Designing a Minibinder for a TusA Family Sulfurtransferase

The surface that this binder covers is a largely hydrophobic patch of helices and neighbouring loops on a sulfurtransferase TusA family protein from Sulfolobaceae. The binder, a helical protein of 91 residues, meets it with helices 1 and 3.

Target sequence: MSFTVDLDKDICGSNVIDALFPNENIVYKISKNNPYFQYIKNNFKIEIIKDEGDVVYFKILTTG

Starting binder sequence: HRLRRAQLRLRRIVARFSHALRHASSEEKIREIERVIRRARRLRRRVERLLRRDPNSRALRFLRSQVNFLIAFSRHQLRESRAALAAALAQ

A model of the two together, with the target as the first chain:
């Protein structure tokens, strides 16, 4: 069962920092216009799980 | 091992940053963000050195991604924090 983290509700940025250490069971939810989504896309490989138009659900891919 | 030490350095930097984001005053937060950027850039230089010796390491490539994201996030946070302080001082 995947656990969803809403990055738009991250007032202090602490959940965005936790995305640095992704867990295979975590799905991230974010608005496409949130600047952190662009920073994530630019620096990580991601897998889109669901795209609702304004909001995407994705996983951050790791290797290892 | 060098990879594990670099990974631990990243976690230590992030833990300090997370604490500062939650608890520091505006001026102290700016100082802590500046510190994070300096340490993350130093760590990036170390990771790039390791990658030159082992360019196909997926773990090192991912560590580079983590450090690059931390720098970008921190620069954004610094810009926002400085703008907020400047606005407050200008009244």

All structures here are predictions, and each outcome comes from comparing computed interfaces, not from measurement. Each variant is judged against the baseline, the best design so far, and all mutations are in the binder.

What does L10F/R58P/F62H do across helices 1 and 3? The modelled interface deteriorates sharply, and the binder cannot be placed reliably. In the baseline, L10 rests on target F21, R58 grazes target T63, and F62 lies against target P22, F44 and T62. A more polar histidine or a helix-breaking proline could be responsible, but their effects cannot be separated.

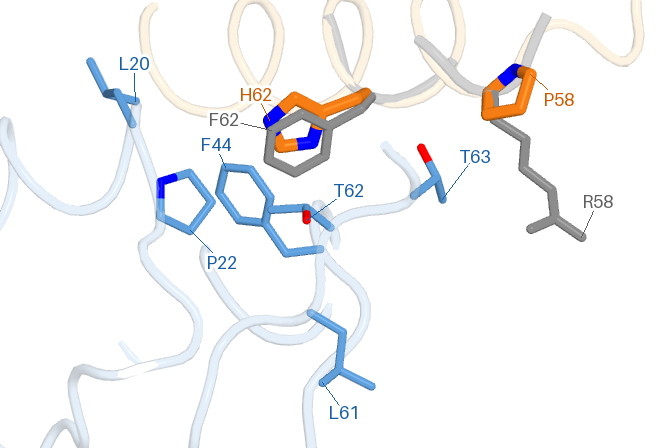
F62H and R58P near target P22, F44, T62 and T63, with old side chains gray, new ones orange and target residues blue. Here and below, any dashes link polar atoms that lie close in one sampled model; the text goes by what most predictions agree on, which may be fewer bonds.

How does F73V in helix 3 fare? It brings a predicted gain and becomes the baseline. F73 touches target G13, V16, I17 and Y36, of which valine keeps V16 and Y36, while binder F69 now reaches target A19. The smaller side chain may let the helix settle more comfortably.

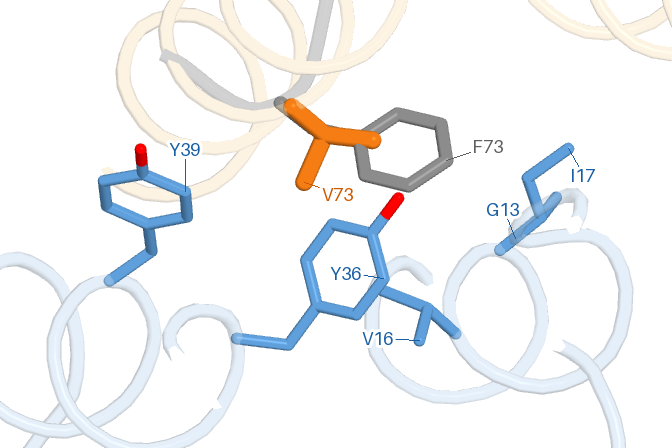
F73V beside target G13, V16, I17 and Y36.

What follows from V14L/L21I/F69D? The predicted loss is large, with no dependable binding arrangement. On helix 1, V14 originally meets target L20 and F21, and L21 meets target C12 and G13. On helix 3, F69 nestles among target V16, A19, L20, Y39, I40, N43 and F44. Burying a charge there is the likeliest cause, though it is not tested alone.

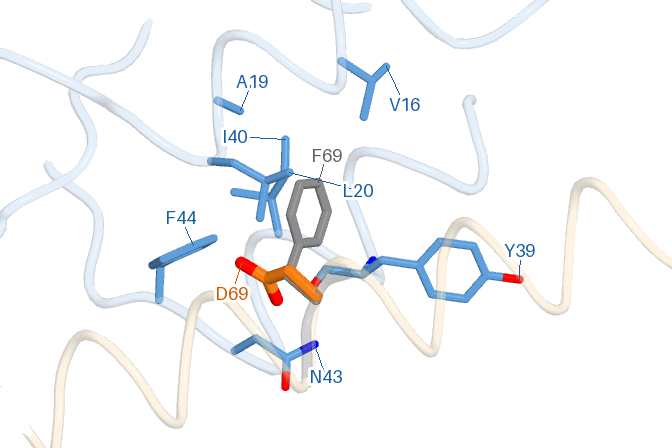
F69D, laid onto the earlier design's pose, among target V16, L20, Y39, I40 and F44.

What about L21F/Q66E/F69Y? The modelled interface is about as good as before, so the baseline stays. The binder shifts: its F21 touches target I11 and C12, E66 lacks the hydrogen bond from Q66 to the target L20 backbone, and Y69 bonds to the target G13 backbone. Binder L10 and R11 leave target F21, so gains and losses may cancel.

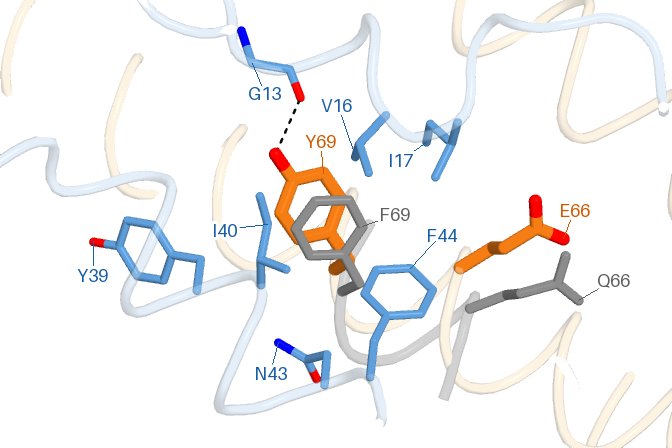
F69Y and Q66E with target G13, I17, Y39 and F44.

How does F17M/S18R/Q77W compare? It is expected to be a stronger binder, and all three mutations carry forward. On helix 1, M17 keeps the contact with target I17, while R18 lies along that same residue and forms a salt bridge with target D18. On helix 3, W77 retains glutamine's hydrogen bond to target Y36 and spreads its ring over target G13, V16 and I17.

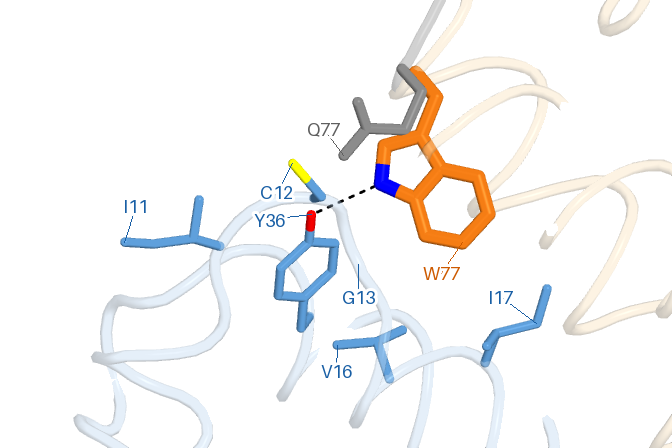
Q77W beside target G13, V16, I17 and Y36.

What happens with S65Q/W77R in helix 3? The variant is inferior by the score. Q65 trades serine's hydrogen bond to the target N43 backbone for one to target G64. R77 bonds to the target C12 backbone but gives up tryptophan's packing and its bond to target Y36. The new bonds apparently fail to compensate.

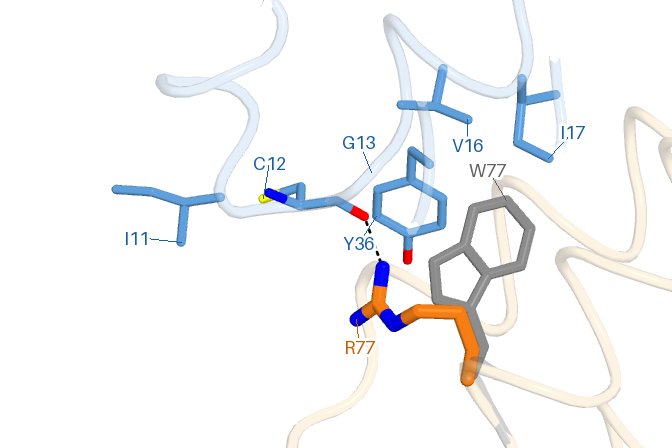
W77R near target C12, V16, I17 and Y36.

What is the effect of H1S/S25P, both in binder loops? The modelled interface improves, and the pair joins the baseline. Neither position holds a consistent contact with the target before or after, so contacts do not explain the gain.

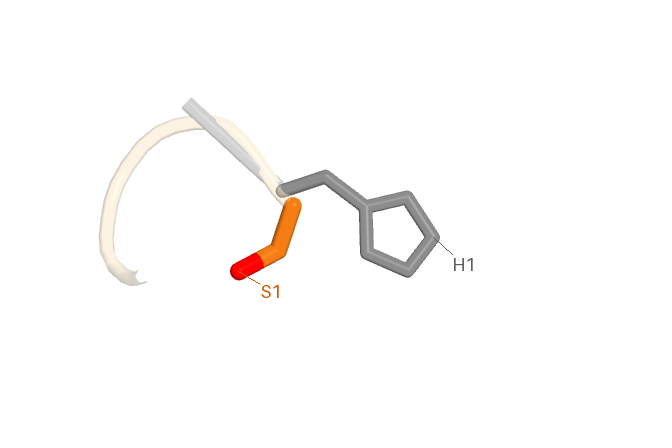
H1S, with no target residue close enough to be drawn.

Where does Q66L/W77Q in helix 3 lead? It is expected to reduce affinity greatly. L66 adds hydrophobic contacts, but its side chain cannot hydrogen bond to the target L20 backbone. Q77 still bonds to target Y36 but lacks the ring's packing. The binder shifts, drawing its M17 and R18 off target I17.

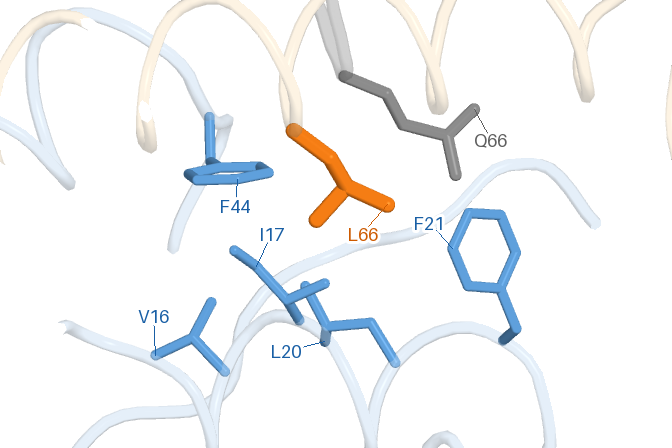
Q66L among target I17, L20, F21 and F44.

What does L10F do alone in helix 1? The result is a predicted loss. Phenylalanine keeps leucine's contact with target F21 and adds target L20, yet farther along the interface binder H76 loses its hydrogen bond to target Y39. The extra bulk may disturb how the helices sit.

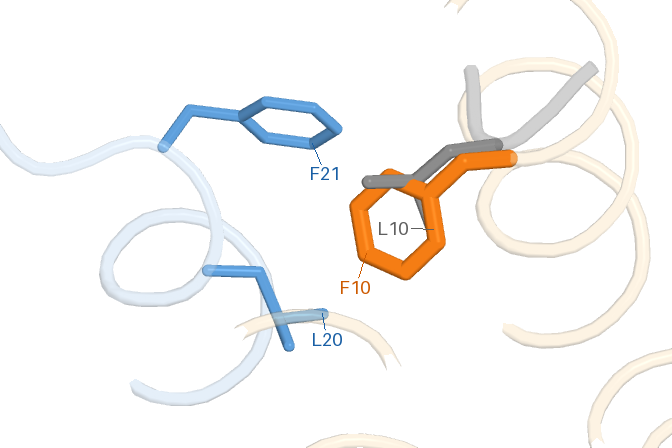
L10F beside target L20 and F21.

How does Q66E/H76R in helix 3 perform? It is far inferior by the score. Both positions stay packed, but their hydrogen bonds to the target L20 backbone and target Y39 disappear, as does the bond from binder R79 to that tyrosine. Unlike glutamine, charged glutamate cannot donate a hydrogen bond to a backbone carbonyl, which may contribute.

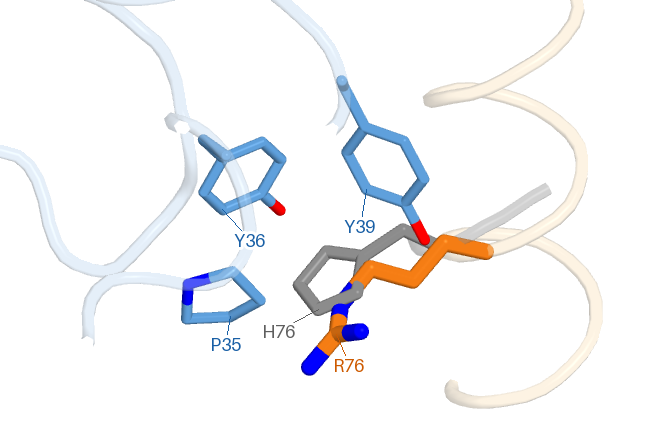
H76R with target P35, Y36 and Y39.

And L70I, in the same helix? This variant is expected to be a weaker binder. Either side chain touches target L20, but binder V14 and M17 lose target I17, and H76 loses target Y36. Isoleucine branches closer to the backbone and perhaps nudges the helices.

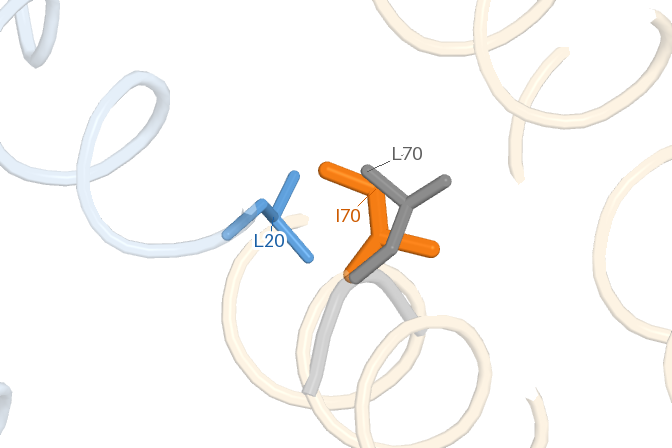
L70I next to target L20.

What comes of R61P in helix 3? The predicted affinity is essentially unchanged, and the baseline is retained. Both residues merely brush target G64, suggesting that this peripheral position contributes little.

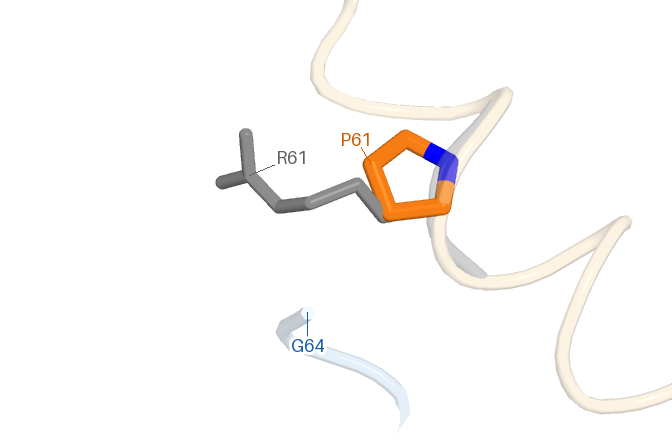
R61P near target G64.

How does the design respond to R58F/H76Y in helix 3? The modelled interface deteriorates. F58 reaches target T62, T63 and G64, where arginine has no lasting contact. Y76 sits against target P35, Y36 and Y39 without histidine's hydrogen bond, a loss that may outweigh the added packing.

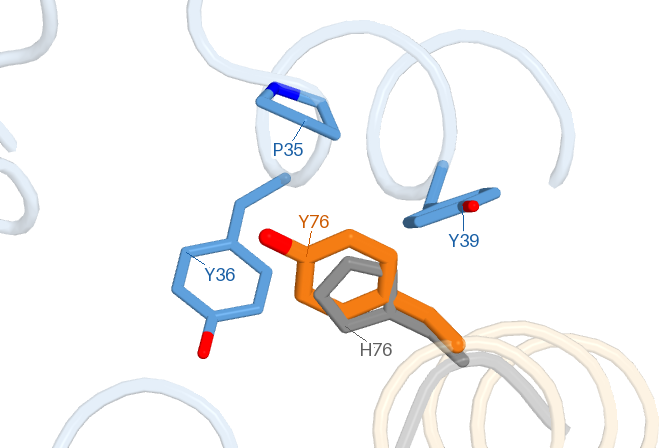
H76Y beside target P35, Y36 and Y39.

What does H76I do by itself? It produces a large predicted loss. Isoleucine still touches target Y36 and Y39, but neither it nor binder R79 hydrogen bonds to the latter. Every replacement tried for H76 loses that position's bond, suggesting that packing alone is insufficient here.

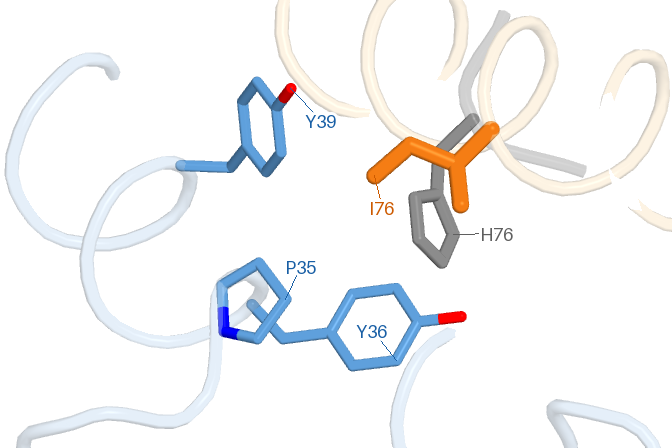
H76I against target P35, Y36 and Y39.

How does L10D/R61N/F62I, spanning helices 1 and 3, turn out? It is expected to be a much weaker binder, and no trustworthy placement emerges. Aspartate puts a charge where leucine meets target F21, and isoleucine removes the ring lying on target P22, F44 and T62. Either seems a likelier cause than the peripheral R61N.

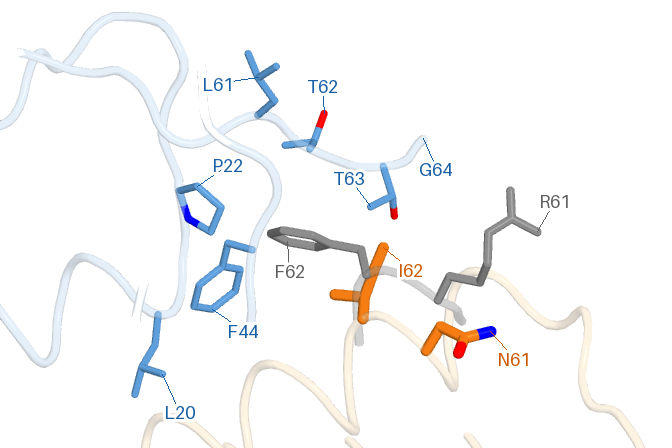
F62I and R61N near target P22, F44, T62 and G64.

What results from R18S/S65K, on the same two helices? The modelled interface deteriorates severely. S18 loses the salt bridge to target D18 and the packing against target I17. K65 stays on target F44 but lacks serine's bond to the target N43 backbone.

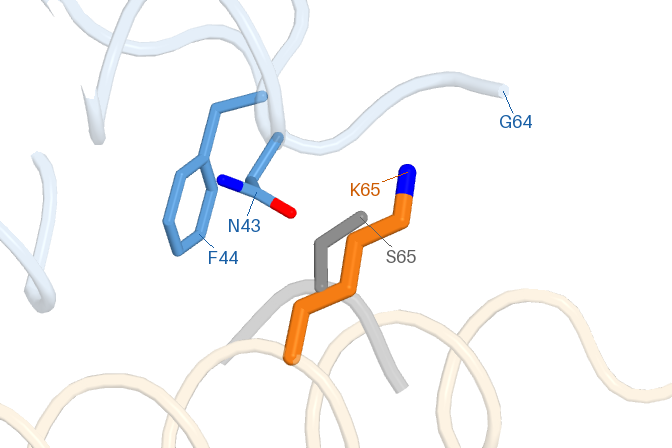
S65K with target N43, F44 and G64.

What of R18S alone? It is expected to reduce affinity markedly. Serine only skims target I17 and makes no salt bridge with target D18, while other contacts hold. This isolates the value of arginine, probably through both its length and its charge.

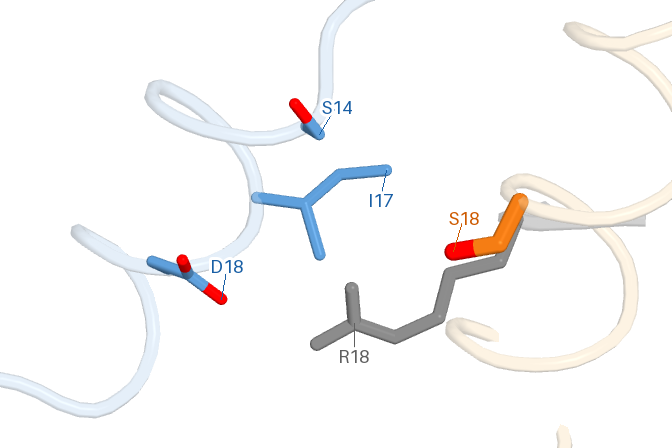
R18S beside target S14, I17 and D18.

How does M17Y/R18S/S65R fare? By the score, it is greatly inferior. Y17 adds a hydrogen bond to the target C12 backbone and R65 preserves the one to target N43, but S18 falls out of contact and H76 loses its bond to target Y39. Given its effect alone, R18S could account for the loss.

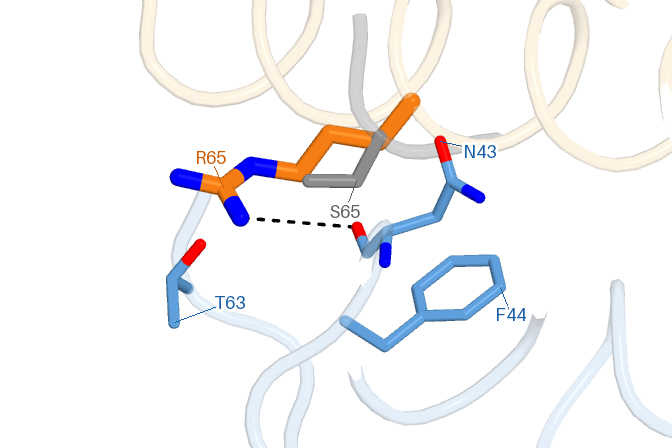
S65R near target N43, F44 and T63.

The best design overall carries H1S/F17M/S18R/S25P/F73V/Q77W. It is far superior to the start by the score, and its interface is predicted with confidence.

Final binder sequence: SRLRRAQLRLRRIVARMRHALRHAPSEEKIREIERVIRRARRLRRRVERLLRRDPNSRALRFLRSQVNFLIAVSRHWLRESRAALAAALAQ

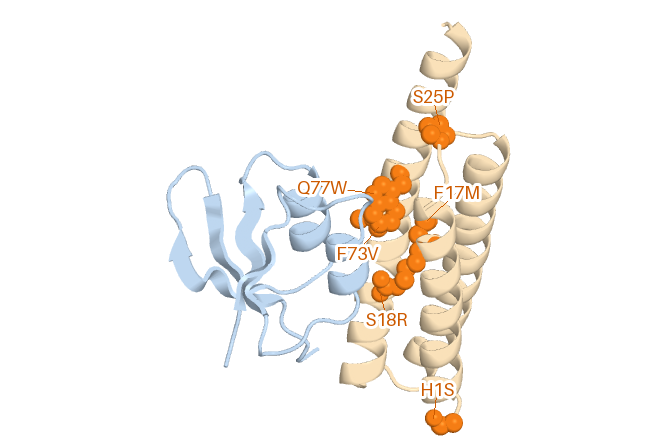
The whole final complex, with the target pale blue, the binder pale orange and side chains that differ from the start as orange spheres.

The predictions favor a hydrophobic core edged with specific polar contacts. Binder F69 fills the centre among target V16, L20, Y39, I40 and F44, supported by binder L10, V14, F62 and L70. Valine is preferred to phenylalanine at binder position 73, and leucine to the alternatives tried at 10 and 70.

Among polar contacts, the clearest preferences are for R18, reaching target I17 and D18, and H76, hydrogen bonding to target Y39. Combined mutations also point, less firmly, to W77 for packing while bonding to target Y36, and to hydrogen bond donors at binder positions 65 and 66 for the target backbone. The predictions argue against trading these bonds for extra hydrophobic contact, and probably against acidic residues at binder positions 10 and 69 or replacing F62.